Substitutions in a minibinder against gamma-glutamylcyclotransferase

The target was gamma-glutamylcyclotransferase: MKLLVITTSEKPSLWIFGYGSLVWKPDFKYKRSKVGYIEGYSRRFWHGDNFHRGDKDTPGRVVTLVEDHDACTWGVAYEVTDSQMEESLQYLNVREAVLGGYVTKMLEFTPREKCQGSLLALVYIATSDNPIYLGPATPTEIAAQIAICRGNTGHNIEYLLRLAEFMRLYCPEVEDDHLFSIEAAALALVI

The starting binder was: SDEDLDRLEELVEEFVEAIQDGDEERIEEVKDMIIDLFEELKKEYPDFGNYFDILMQLLEQIGKDPNNEQVLNQFLLMVEVTLRMIRKKLAQ

All structures and binding effects here were computed, and only experiments could confirm them.

1. Q74N/L77Y changed the binder's helix 4, where Gln74 hydrogen-bonded to the backbone of target Ser13 and Leu77 lay against target Pro12, Ser13, Asp82 and Met85. Its predicted affinity came out behind the starting design, which remained the running best. Tyr77 added hydrogen bonds to Asp82, but the shorter Asn74 no longer reached Ser13, and binder Gln57 lost its bond to the target's Thr104 backbone. The lost backbone bonds may have outweighed the new ones.

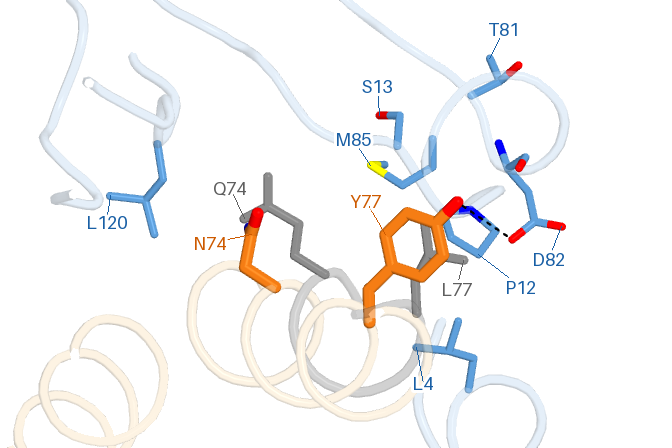
Q74N/L77Y near target Pro12, Ser13, Asp82 and Met85, with old side chains gray, new ones orange and target residues blue. Each close-up shows one of several predicted models, with close polar atoms joined by dashes; the text goes by what most predictions agree on, which may be fewer bonds.

2. E13Y/V81Q replaced helix 1's Glu13, which touched target Leu3, and helix 4's Val81, which touched target Met85 and Glu86. This variant was predicted to bind about as well as the running best and was not kept. Tyr13 also reached target Lys2, while Gln81 traded the Glu86 contact for hydrogen bonds to target Asp82. Such bonds replace bonds to water, which may explain the even result.

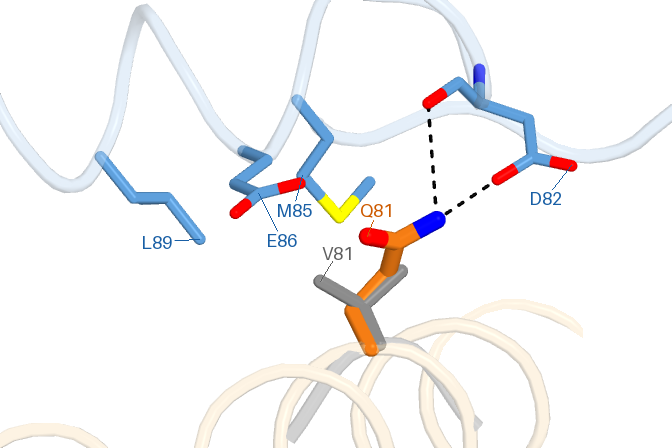
V81Q beside target Asp82, Met85 and Glu86.

3. N50Q/L76V altered Asn50 in helix 3, which rested on target Thr104, and Leu76 in helix 4, which had no consistent target contact. The swap gave a stronger predicted binder, and it became the running best. Val76 met Leu3 in the target's N-terminal loop, while Gln50 only grazed target Asn93, Thr104 and their neighbors. The new hydrophobic contact plausibly helped, although neither substitution was tested alone.

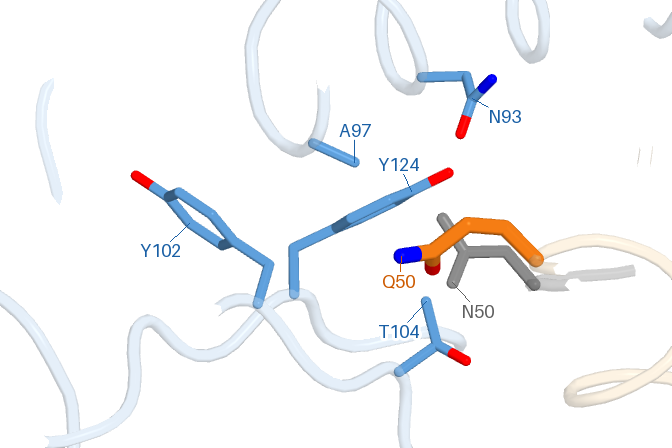
N50Q near target Asn93, Thr104 and Tyr124.

4. M78G/R84K changed two helix 4 residues: Met78, which lay against target Leu89, and Arg84, which formed a salt bridge with target Asp82. The model expected binding to fall sharply, and the variant was dropped. No reliable bound arrangement emerged, so there were no contacts to interpret. Glycine removes a hydrophobic side chain and tends to destabilize helices, making it a likelier culprit than lysine, which keeps the positive charge.

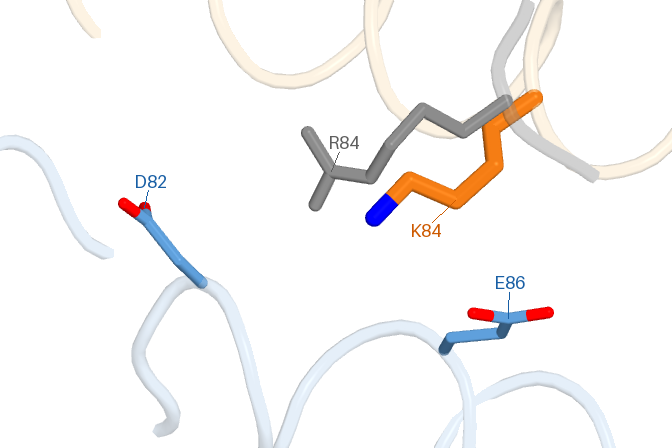
R84K with target Asp82 and Glu86.

5. E13I/L72F revisited Glu13, next to target Leu3, and replaced helix 4's Leu72, which made no steady contact with the target. Predicted affinity came out even, leaving the running best unchanged. Ile13 kept the Leu3 contact and Phe72 brushed target Ile6, while binder Val16, Val76 and Val79 gained contacts along the same loop. More hydrophobic contact here apparently did not suffice.

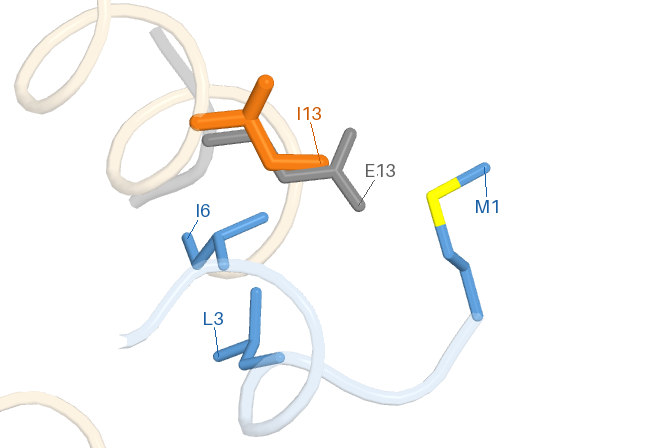
E13I near target Met1, Leu3 and Ile6.

6. E13N/E80A removed two acidic side chains: Glu13, against target Leu3, and helix 4's Glu80, close to the like-charged target Asp82. The variant was predicted to bind better and became the running best. Asn13 hydrogen-bonded to the backbone of target Lys2 and Leu4, Ala80 lightly touched Leu3, and binder Leu72 and Asn73 met target Ile6. A small amide suits a loop's exposed backbone, and losing Glu80 probably eased repulsion, but the two effects could not be separated.

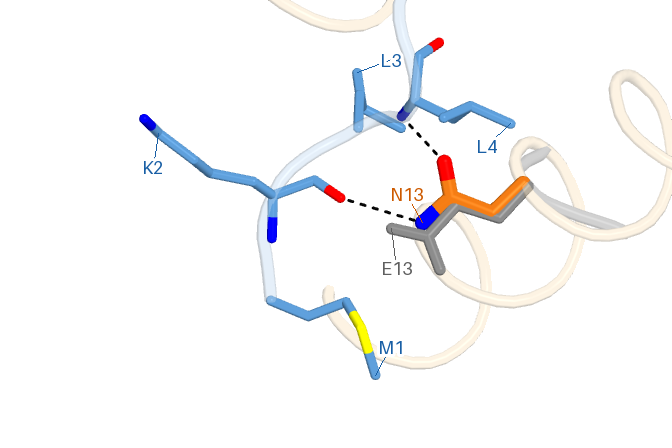
E13N alongside target Lys2, Leu3 and Leu4.

7. In Q57L/K88G, the replaced residues were helix 3's Gln57, hydrogen-bonded to the backbone of target Thr104 and Met106, and helix 4's Lys88, salt-bridged to target Glu86. Swapping them left a much weaker predicted binder, which was discarded. Leu57 still lay along that target strand but could not hydrogen-bond to it, and Gly88 lost touch with the target. Either missing polar anchor could have been costly.

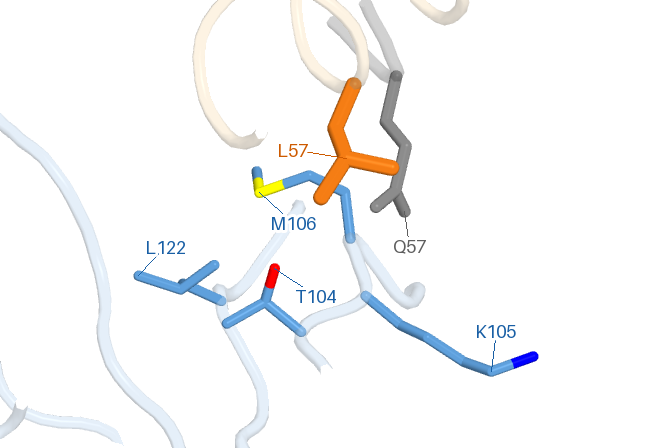
Q57L against target Thr104, Lys105 and Met106.

8. M78R/V81K put positive charges in place of Met78, which touched target Leu89, and Val81, which touched target Met85 and Glu86. The model expected a steep fall in binding, so the running best stood. It could not place the binder with confidence. Although this target helix carries acidic residues, long charged side chains probably fitted poorly against its hydrophobic Met85 and Leu89.

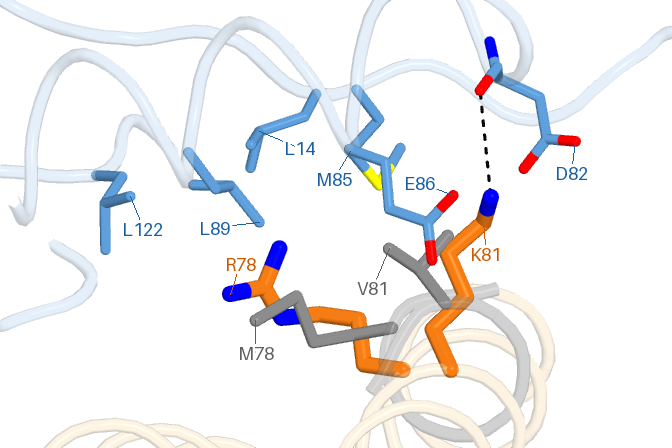
M78R/V81K near target Asp82, Met85, Glu86 and Leu89.

9. E10F/Q50F replaced helix 1's Glu10, which touched target Met1, and Gln50, which skimmed target Asn93, Tyr102, Thr104 and Tyr124. Predicted affinity came out far behind, and the variant was set aside. Phe50 settled against target Leu89, Leu92, Asn93 and Tyr124, but Phe10 found no stable partner and binder Val76 lost target Leu3. The ring at position 50 may have shifted the binder, though the contacts did not clearly explain so large a drop.

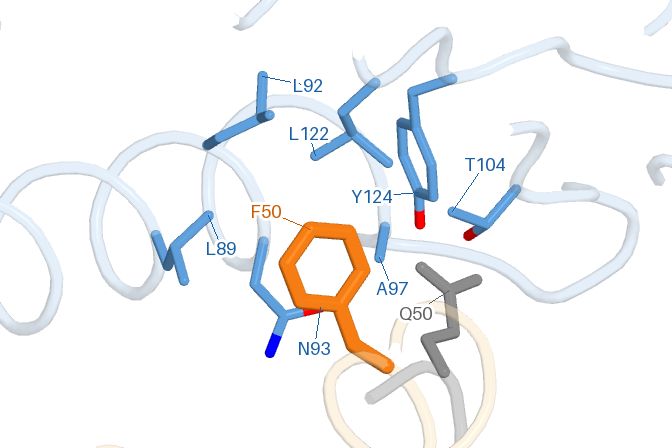
Q50F among target Leu89, Leu92, Asn93 and Tyr124.

10. Q61Y/E69L changed helix 3's Gln61, against target Leu120, and helix 4's Glu69, against target Ile6. This variant bound better in the predictions and was carried forward as the running best. Tyr61 and Leu69 kept the same partners. Both partners are hydrophobic, so an aromatic ring and a leucine probably covered them better than the polar originals had, though the gain belonged to the pair.

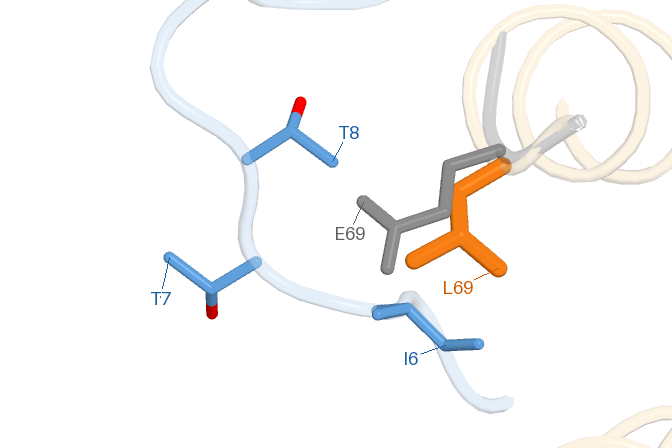
E69L beside target Ile6, Thr7 and Thr8.

11. E10I/L77E replaced Glu10, on target Met1, and Leu77, nestled among target Pro12, Ser13, Asp82 and Met85. The swap produced a weaker predicted binder and was not kept. Ile10 only grazed Met1, Glu77 retained just Pro12 and Met85, and binder Arg84 lost its salt bridge to Asp82. A carboxylate was probably a poor match for a partly hydrophobic site beside an aspartate.

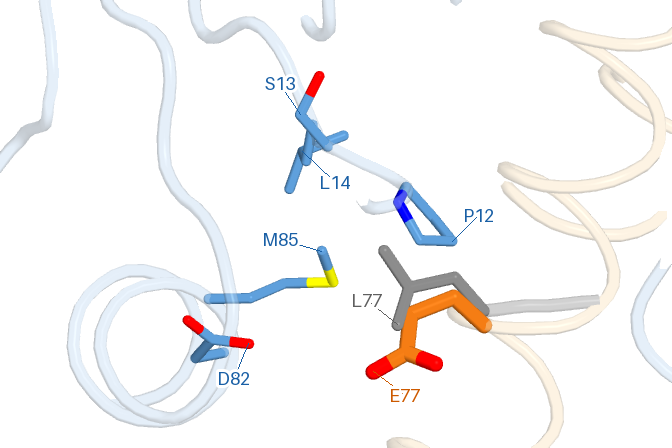
L77E near target Pro12, Ser13, Asp82 and Met85.

12. E9M/L59V changed helix 1's Glu9, which touched target Met1 and Leu3, and helix 3's Leu59, which had no regular target contact. The model expected binding to hold, and the running best stayed. Met9 exchanged Met1 for target Lys2 while keeping Leu3, and Val59 remained out of contact. Trading one neighbor for another at the target's terminus seemed to matter little.

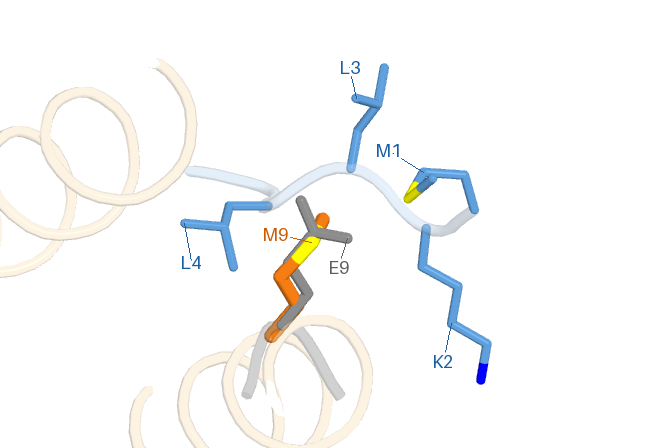
E9M next to target Met1, Lys2 and Leu3.

13. V71T/Q74S altered helix 4's Val71, against target Leu120, and Gln74, now hydrogen-bonded to the backbone of target Ser13 and Leu120. Predicted affinity came out level, so neither substitution was adopted. Thr71 made only slight contact with Leu120, and Ser74 kept just the Ser13 bond. Since Asn74 had lost that bond in a variant predicted to be weaker, it may matter more than side-chain length.

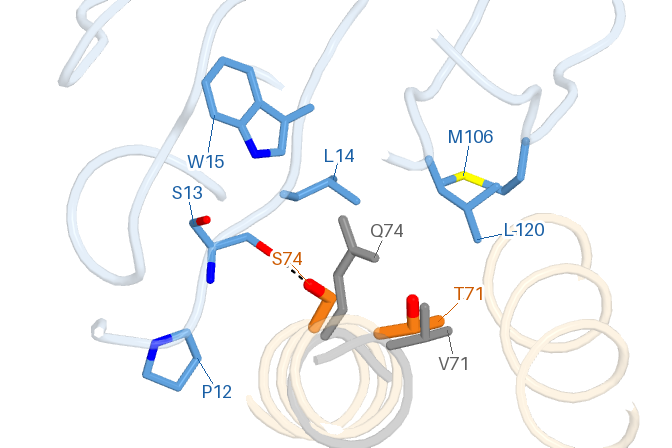
V71T/Q74S near target Ser13 and Leu120.

14. I54F/L69M replaced helix 3's Ile54, seated against target Thr104, Met106 and Leu122, and Leu69, on target Ile6. The variant was predicted to bind far worse and was dropped. Phe54 left Thr104 and reached target Leu14, while Met69 lost Ile6 and merely brushed target Thr7. The ring may have been too bulky for its site on the target's strands, and the lost Ile6 contact may have added to the cost.

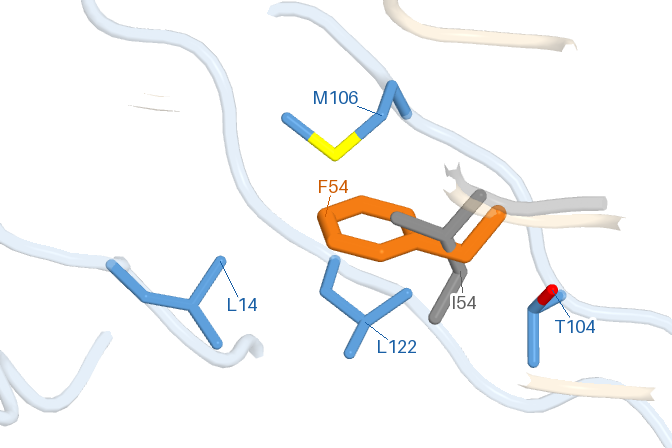
I54F among target Leu14, Thr104, Met106 and Leu122.

15. E9V/V81K changed Glu9, beside target Met1 and Leu3, and Val81, on target Met85. Swapping these in gave a much weaker predicted binder, so the running best stood. Val9 touched only target Lys2. Lys81 formed a salt bridge with target Asp82 but left Met85, and binder Tyr51 and Ile54 lost target Asn93 and Thr104, respectively. The tolerated Gln81 had kept Met85, suggesting that covering it mattered more than pairing charges.

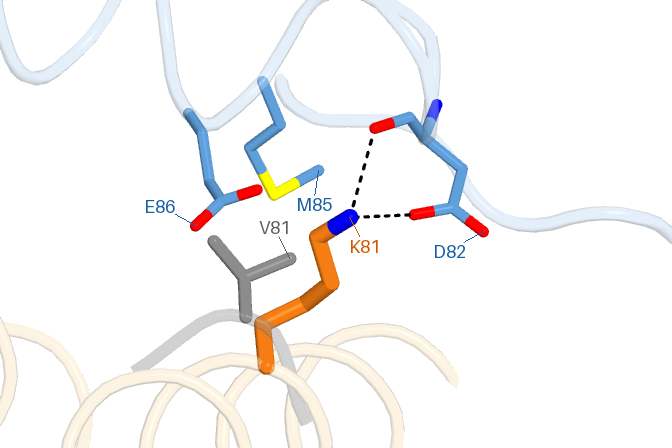
V81K with target Asp82, Met85 and Glu86.

16. Y51F/L77E replaced helix 3's Tyr51, against target Leu89 and Asn93, and Leu77, against target Pro12, Ser13, Asp82 and Met85. The model expected binding to fall, and the variant was not retained. Phe51 preserved both partners, whereas Glu77 again lost Ser13 and Asp82, and binder Val81 came off Met85. Two declines with different accompanying substitutions pointed to Glu77 as the likely cause.

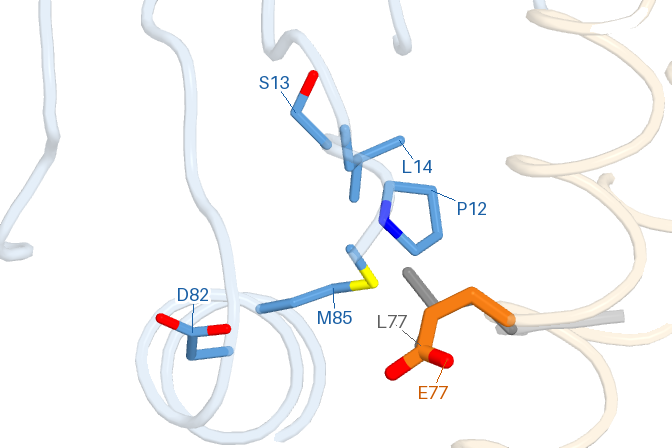
L77E beside target Pro12, Ser13, Asp82 and Met85.

17. E9M/Q20K changed helix 1's Glu9, on target Met1 and Leu3, and Gln20, on target Ile6. Predicted affinity came out even, and the running best was unchanged. Met9 added target Lys2, Lys20 kept Ile6, and binder Gln50 gained a hydrogen bond to target Asn93. These peripheral changes apparently contributed little, consistent with the earlier Met9 variant.

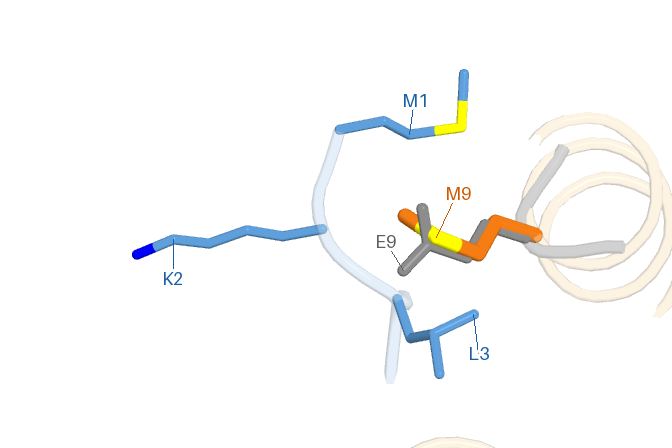
E9M alongside target Met1, Lys2 and Leu3.

The best design overall was variant 10, which carried E13N/N50Q/Q61Y/E69L/L76V/E80A. It was predicted to bind far better than the starting design, with a confidently modelled interface.

Its sequence was: SDEDLDRLEELVNEFVEAIQDGDEERIEEVKDMIIDLFEELKKEYPDFGQYFDILMQLLEYIGKDPNNLQVLNQFVLMVAVTLRMIRKKLAQ

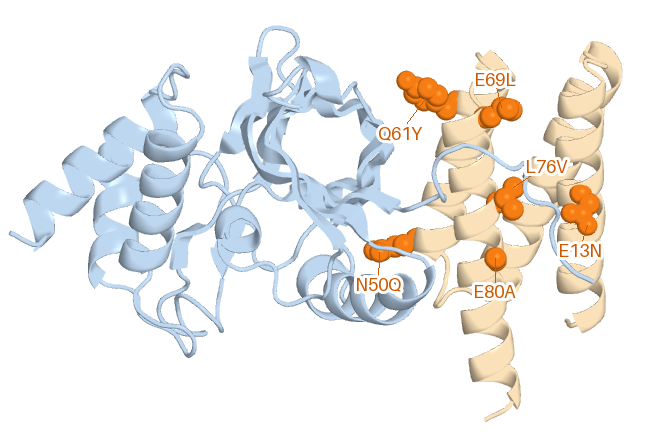
The whole final complex, with the target pale blue, the binder pale orange and side chains that differ from the start as orange spheres.

Because substitutions came in pairs, preferences at single positions remain inferences. Along the target's N-terminal loop, the predictions favored a small amide at binder position 13 to bond with the backbone, and aliphatic Val76 and Leu69 to cover target Leu3 and Ile6. On the target's strands, they favored compact Ile54, aromatic Tyr61 over target Leu120, and the backbone hydrogen bonds of Gln57. Binder position 74 suited glutamine or serine, both able to bond with target Ser13.

Against the target's helix, the predictions favored hydrophobic Leu77, Met78 and Val81, an aromatic ring at 51 and neutral Ala80, with Arg84 and Lys88 pairing with target Asp82 and Glu86. They disfavored variants with charges at binder positions 77, 78 or 81, tyrosine at 77, phenylalanine at 50 or 54, or glycine in helix 4, even when some of these made new contacts.